Side-chain preferences of a nanobody against a DUF2795 domain-containing protein

The target is a DUF2795 domain-containing protein from Oceanidesulfovibrio.

Target sequence: MSHYKPEEMAALSRYLKDANFPATRKSIMELAVENGAPERSLEALAKIPDRDYIHLDDVVEQVGSLHK

Starting nanobody, numbered sequentially along the chain: DVQLQASGGGSVQAGGSLRLSCVASQNIYDFNIHGWYRQVPGSQRERVALIVLDVTLYAGSVEGRFTISRDNAKNSIYLQMNNLKPEDSAVYYCRAKRNDDYWGQGTQVTVSS

Predicted complex (target, then binder):
Amino acid sequence: MSHYKPEEMAALSRYLKDANFPATRKSIMELAVENGAPERSLEALAKIPDRDYIHLDDVVEQVGSLHK
Amino acid sequence: DVQLQASGGGSVQAGGSLRLSCVASQNIYDFNIHGWYRQVPGSQRERVALIVLDVTLYAGSVEGRFTISRDNAKNSIYLQMNNLKPEDSAVYYCRAKRNDDYWGQGTQVTVSS
Repeated sequence: MSHYKPEEMAALSRYLKDANFPATRKSIMELAVENGAPERSLEALAKIPDRDYIHLDDVVEQVGSLHK
Repeated sequence: DVQLQASGGGSVQAGGSLRLSCVASQNIYDFNIHGWYRQVPGSQRERVALIVLDVTLYAGSVEGRFTISRDNAKNSIYLQMNNLKPEDSAVYYCRAKRNDDYWGQGTQVTVSS
């Protein structure tokens, strides 16, 4: 555990636990929709770079960078 | 206050197409979320298609068949529905959200086999 993050970050990991990587930002967001992610989490995901992601930690790191 | 008016529903045979429209009483283009949702009586309202900060998203069940879009000049959100199936039958609700959350009144879509 390298960082303590707000409960928002922990919730994000739960919504994305079934993701298959590598994954596009769009496919990650669609999985979040399917898993019932709140709109605030979808807004955060929309702001990360539009690229392929290699694993869940990659996504969480980019979302965490938005809140710096 | 923003009011949303949904239209374009109707009855169609399976395999057919419909285009839903949602007209806002004021400009909604810069809202964070624009979307279409649907509900069958006795069930929870489900997300169908969203635009979240310019990213379009679809439920898996409609991917490749439905297209959400916006027209800033007309203060409108659209849902183009192709290759409709009986399981797509529902009341469809449009939504626009910034800080406040605005919903249309719904438009019925009925797809017969």

All structures and outcomes described here are computed rather than measured, and real binding may differ.

When Thr56Pro in CDR2 and Arg95Asn in CDR3 are applied to the starting nanobody, binding should strengthen. Thr56 hydrogen-bonds to target Lys26, partly through its backbone, whereas proline, which has no amide hydrogen, only grazes it. Asn95 gives up a salt bridge to target Glu39, which instead bonds to the backbone of binder Asn99. Binder Ile33 and Val52 gain packing on target Leu42 and Ala46, respectively, which may outweigh the lost polar contacts. This variant becomes the baseline.

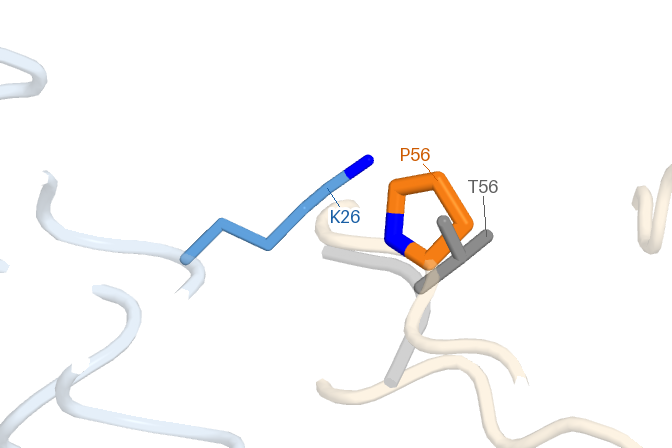
Thr56Pro beside target Lys26, with the old side chain gray, the new one orange and target residues blue. Only one of the repeated predictions is pictured each time, with dashes for its possible hydrogen bonds; a bond that most other predictions lack is treated as absent in the text.

The CDR2 pair Leu53Met and Val55Ile is evaluated next, giving a looser predicted binder than the baseline. Met53 keeps leucine's contacts with target Ala46 and Lys47 and adds Glu43, while Ile55 lies on target Met29 and Ala46 as valine does. Binder Val52, however, loses Ala46, so the longer side chains may crowd this patch. Neither mutation is kept.

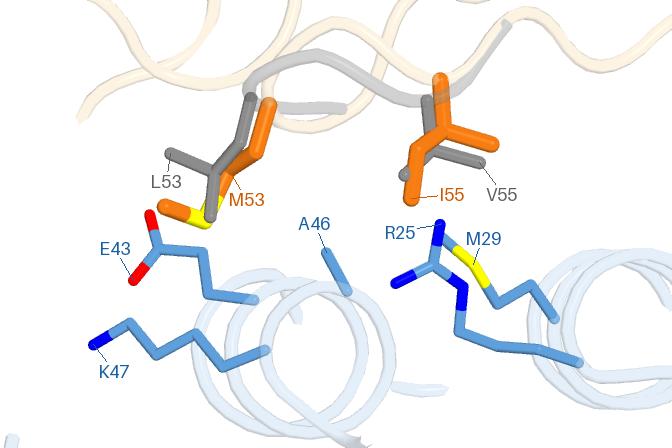
Leu53Met and Val55Ile with target Met29, Glu43, Ala46 and Lys47.

When Ile33Phe in CDR1 and Val52Thr are introduced, predicted binding declines sharply. In the baseline, Ile33 rests on target Glu39 and Leu42, and Val52 on target Met29, Leu42 and Ala46. The variant cannot be placed reliably. A ring may be too bulky at 33, or a hydroxyl unwelcome on the nonpolar surface under 52, and the pair is dropped.

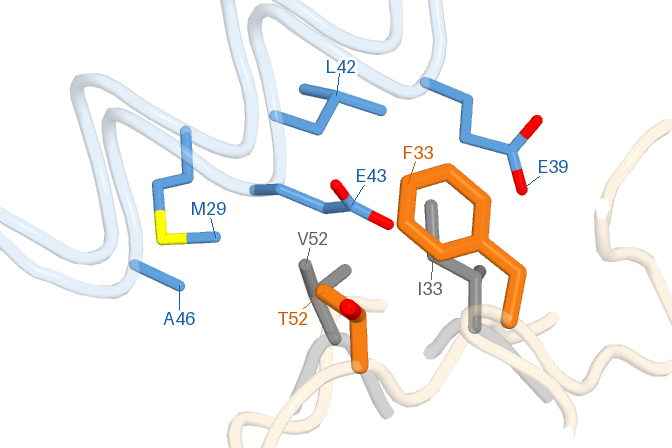
Ile33Phe and Val52Thr with target Met29, Glu39, Leu42 and Ala46.

Modelled binding by the Ile33Lys and Leu53His variant trails far behind the baseline, with no dependable binding geometry. Both mutations put polar groups where aliphatic side chains pack, against target Glu39 and Leu42 for Ile33 and target Ala46 and Lys47 for Leu53. A possible charge pairing with Glu39 appears insufficient to compensate, and the baseline stands.

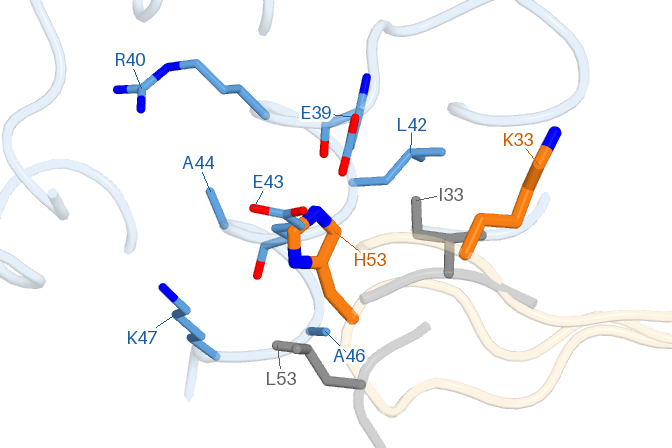
Ile33Lys and Leu53His, laid onto the earlier design's pose, near target Glu39, Leu42, Ala46 and Lys47.

With Leu50Val and Tyr58Phe in CDR2, binding should strengthen. The shorter Val50 lets go of target Val33, while Phe58, like tyrosine, only brushes target Glu30. Elsewhere, binder Arg47 moves from Val33 to Glu30, Leu53 adds target Glu43, Lys97 gains target Pro38, and Val52 loses target Ala46. Framework Glu63 also no longer sits near the like-charged Glu30. The benefit plausibly comes from this resettling, and both mutations enter the baseline.

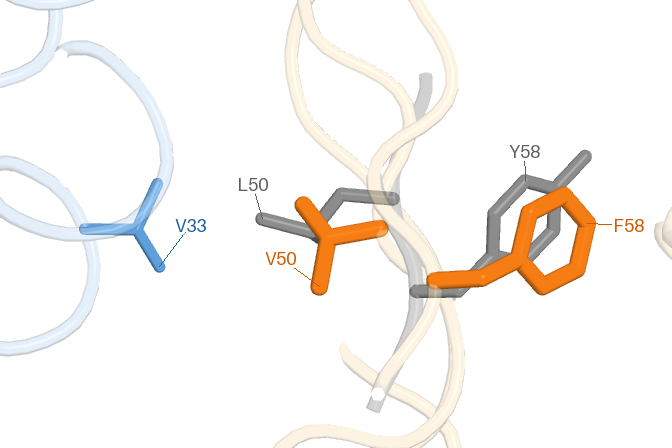
Leu50Val and Tyr58Phe with target Val33.

Val52Ile together with Leu57Lys yields a much looser predicted binder, whose position on the target is uncertain. Val52 ordinarily packs on target Met29 and Leu42, and Leu57, also in CDR2, on target Met29 and Glu30. An extra carbon at 52 or a charge beside the methionine could each disturb the fit. Both are discarded.

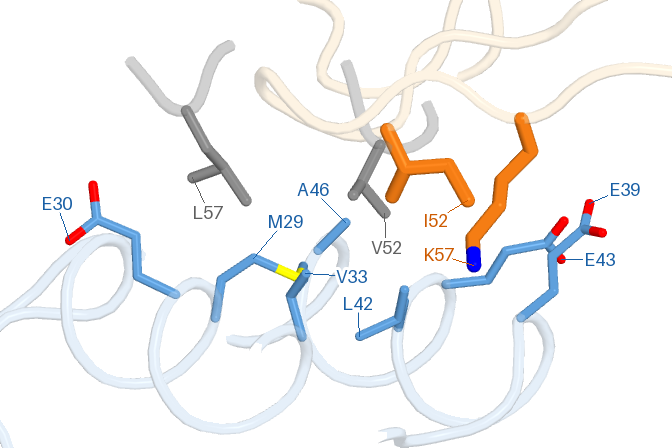
Val52Ile and Leu57Lys with target Met29, Glu30 and Leu42.

When Val52Phe and Leu53Ile are introduced, predicted binding falls steeply and no credible complex emerges. Phenylalanine must fit where the small valine meets target Met29 and Leu42, while isoleucine only shifts the branch of the side chain lying on target Glu43, Ala46 and Lys47. The ring seems the likelier cause, and the baseline is retained.

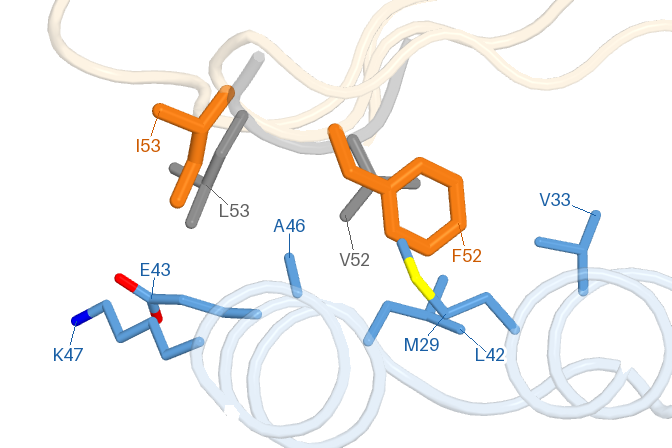
Val52Phe and Leu53Ile with target Met29, Leu42, Glu43, Ala46 and Lys47.

Computed binding by the variant carrying Ile33Leu and the CDR3 mutation Arg98Gln falls far short of the baseline. Leu33 keeps target Leu42 but loses Glu39, and the neutral Gln98 only skims that glutamate, against which arginine packs. Binder Arg47 also leaves target Glu30. Loosening two contacts with Glu39 at once may explain the loss, and the pair is set aside.

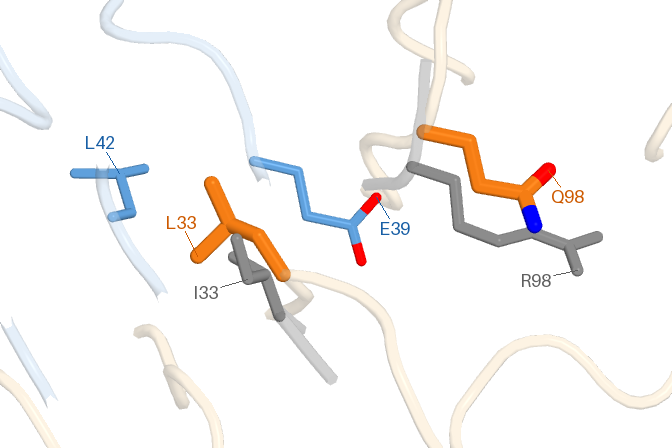
Ile33Leu and Arg98Gln with target Glu39 and Leu42.

When Leu53Trp is applied alone, binding should weaken. Leucine spans target Glu43, Ala46 and Lys47, but the indole lies toward Glu39 and Glu43, abandoning the other two. The hydrogen bond from binder Asn32 in CDR1 to Glu43 also disappears. A large ring apparently fits this stretch of helix poorly, so leucine stays.

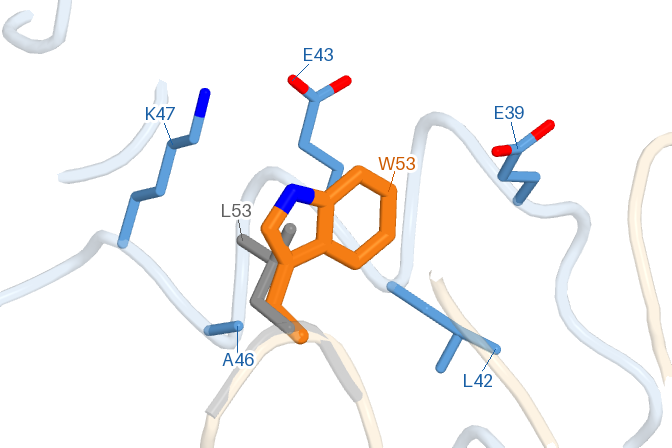
Leu53Trp with target Glu39, Glu43, Ala46 and Lys47.

Arg98Met with Asn99Ser, both in CDR3, gives a binder predicted to be about as tight as the baseline. Met98 has only marginal contact with target Glu39, as does residue 99 before and after. The positive charge at 98 thus seems dispensable, which casts suspicion on Ile33Leu in the earlier pair. The baseline is unchanged.

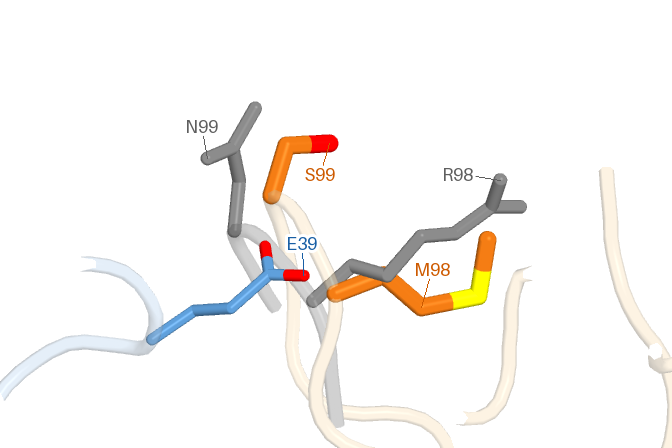
Arg98Met and Asn99Ser with target Glu39.

When Leu53Ile and the reversion Phe58Tyr are introduced, modelled binding holds steady. Ile53 retains target Glu43 and Lys47, while binder Val52 takes over its contact with target Ala46. Tyr58 remains at the fringe of target Glu30, which binder Arg47 releases. Tolerance of isoleucine here supports Val52Phe as the damaging partner earlier, but neither mutation is adopted.

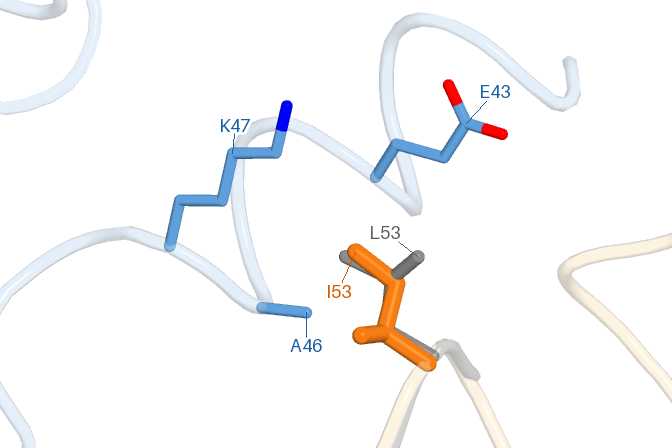
Leu53Ile with target Glu43, Ala46 and Lys47.

Predicted binding by the Asn32Ser and Leu53Phe variant trails that of the baseline. The shorter Ser32 loses asparagine's hydrogen bond to target Glu43 and only grazes Glu39. Phe53, much like tryptophan, leaves target Ala46 and Lys47 to lie on Glu39, Leu42 and Glu43, and binder Lys97 loses target Pro38. Either mutation could be responsible, and neither is carried forward.

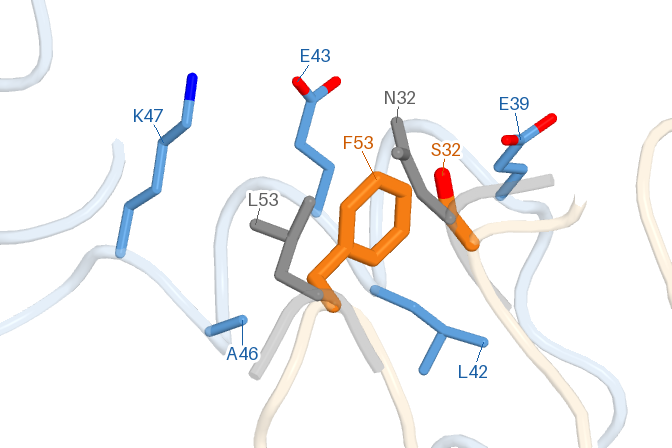
Asn32Ser and Leu53Phe with target Glu39, Leu42, Glu43, Ala46 and Lys47.

With Tyr29Lys in CDR1, binding should strengthen. Neither side chain touches the target consistently, so the contacts do not explain the gain. Long-range attraction to the target's glutamates or an effect on the loop is conceivable. Lys29 joins the baseline.

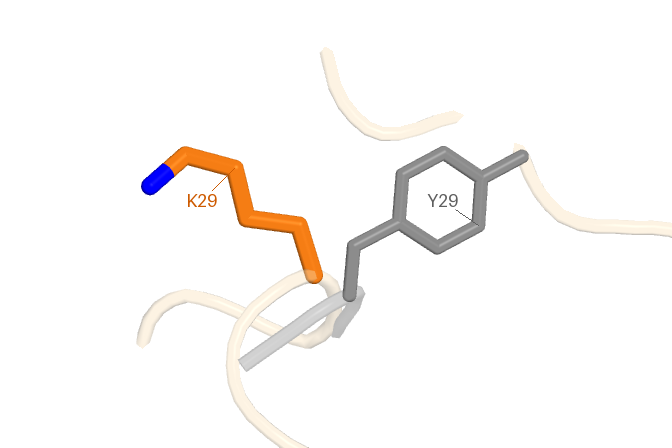
Tyr29Lys, with no target residue close enough to be drawn.

Leu53Ser on its own produces a looser predicted binder. Serine scarcely reaches target Glu43 and Ala46 and loses Lys47, all of which leucine covers. Taken with the aromatic variants, this suggests that the site needs a medium-sized nonpolar side chain, and leucine is kept.

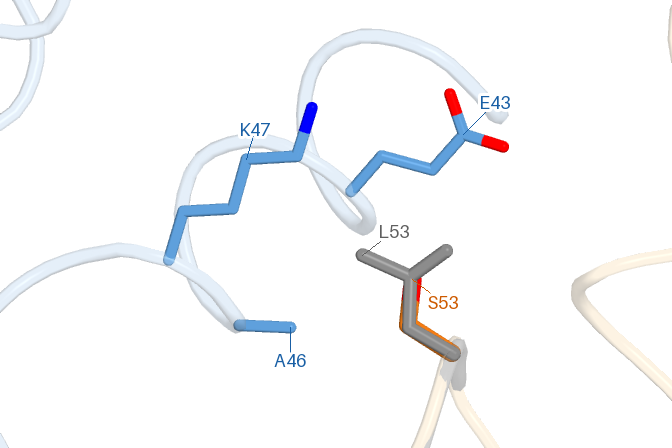
Leu53Ser with target Glu43, Ala46 and Lys47.

When Phe58Leu and Arg98Thr are introduced, computed binding declines. Both positions are peripheral before and after, with Leu58 brushing target Lys26 and Glu30 and Thr98 brushing target Glu39. Binder Arg47 and Lys97 lose target Glu30 and Pro38, respectively, although Val52 regains target Ala46. The cost seems indirect, perhaps because the ring at 58 supports its neighbours. The pair is dropped.

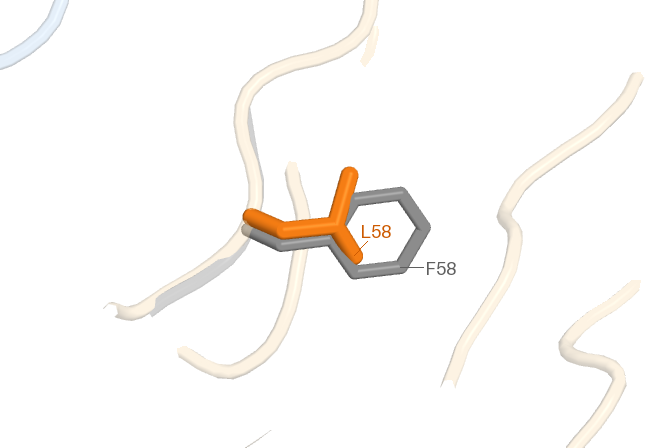
Phe58Leu, with no target residue close enough to be drawn.

Modelled binding by the Asn99His variant resembles that of the baseline. Histidine, like asparagine and serine, makes only glancing contact with target Glu39, so this side chain seems to contribute little. Asn99 remains.

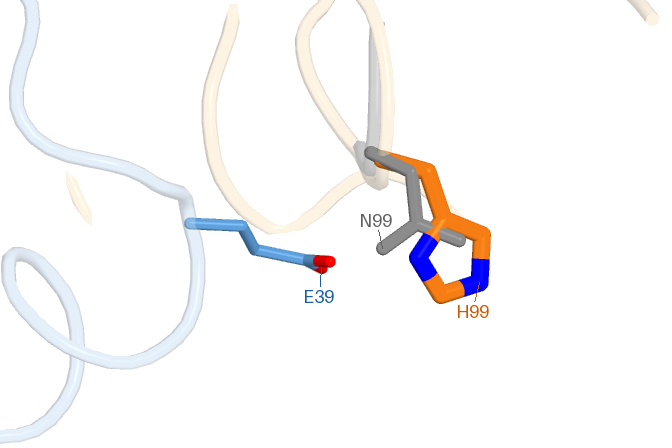
Asn99His with target Glu39.

When Lys29Ser and Arg98Lys are applied, predicted binding persists essentially unchanged. Binder residue 29 stays clear of the target, while Lys98 packs against target Glu39, which arginine only grazes in the current baseline. Unless the two effects cancel, the earlier gain at 29 may owe more to removing tyrosine than to adding charge. The baseline stands.

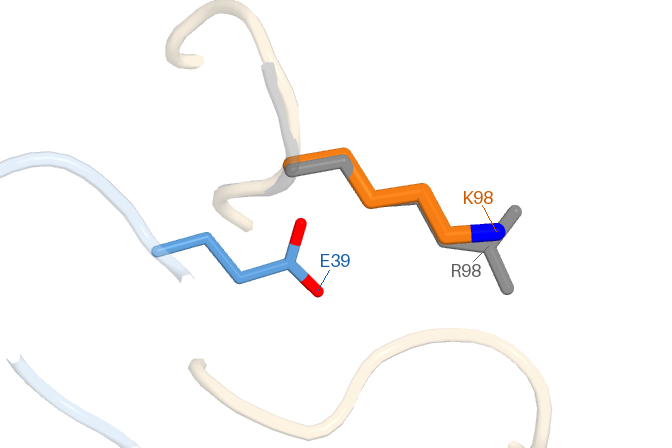
Arg98Lys with target Glu39.

Leu57Trp alone gives a far looser predicted binder, with no trustworthy placement on the target. Leucine fits against target Met29 and Glu30, where the much larger indole probably lacks room. Since the variant containing Lys57 also fares badly, a compact nonpolar residue appears to be preferred, and leucine is retained.

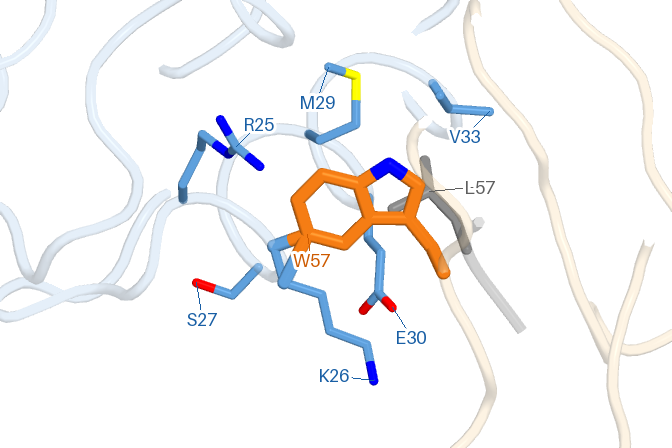
Leu57Trp with target Lys26, Met29, Glu30 and Val33.

When Val55Arg and Phe58Val are introduced, predicted binding drops sharply and the complex is poorly defined. Arginine brings length and charge to the spot where Val55 meets target Met29 and Ala46, while Val58 removes the ring near target Glu30. The first change looks more disruptive, but the two are not separated, and both are discarded.

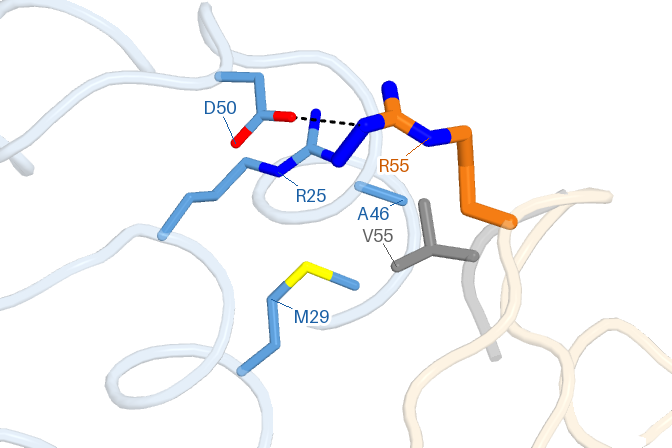
Val55Arg with target Arg25, Met29, Ala46 and Asp50.

The best design carries Tyr29Lys, Leu50Val, Thr56Pro, Tyr58Phe and Arg95Asn. It is predicted to bind far better than the starting nanobody, with a confidently modelled interface.

Final sequence: DVQLQASGGGSVQAGGSLRLSCVASQNIKDFNIHGWYRQVPGSQRERVAVIVLDVPLFAGSVEGRFTISRDNAKNSIYLQMNNLKPEDSAVYYCNAKRNDDYWGQGTQVTVSS

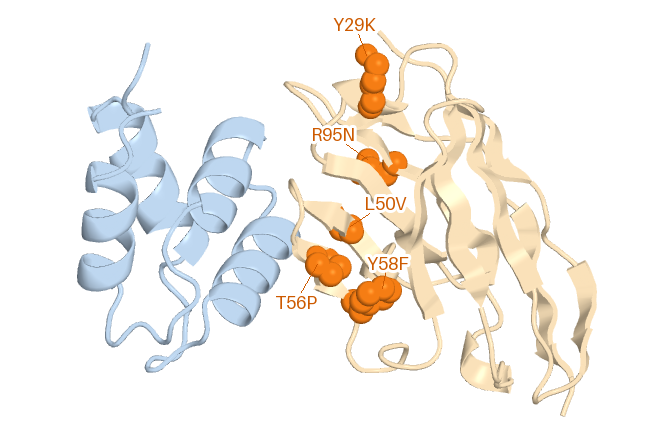
The final complex, with the target pale blue, the binder pale orange and the side chains that differ from the start as orange spheres.

Against this target, the predictions favor compact aliphatic side chains on the helical surface formed by target Met29, Leu42 and Ala46. Binder Ile33, Val52, Val55 and Leu57 carry this packing, and every variant that alters one of them fares worse, even with conservative changes, although only position 57 is tested alone. Binder position 53 favors leucine or isoleucine, long enough to reach from target Glu43 to Lys47.

Around this core, the favored design supplies polar partners. Binder Asn32 hydrogen-bonds to target Glu43, and framework Arg47 and Glu63 form salt bridges with target Glu34 and Lys26, respectively. Binder Lys97 bonds to the backbone of target Ala37 and packs on Pro38 and Leu42. Binder positions 98 and 99 are more permissive, while 58 does best with an aromatic ring and 29 without its tyrosine. The predictions argue against large rings or polar and charged groups in the core, and against shortening residue 53 to serine.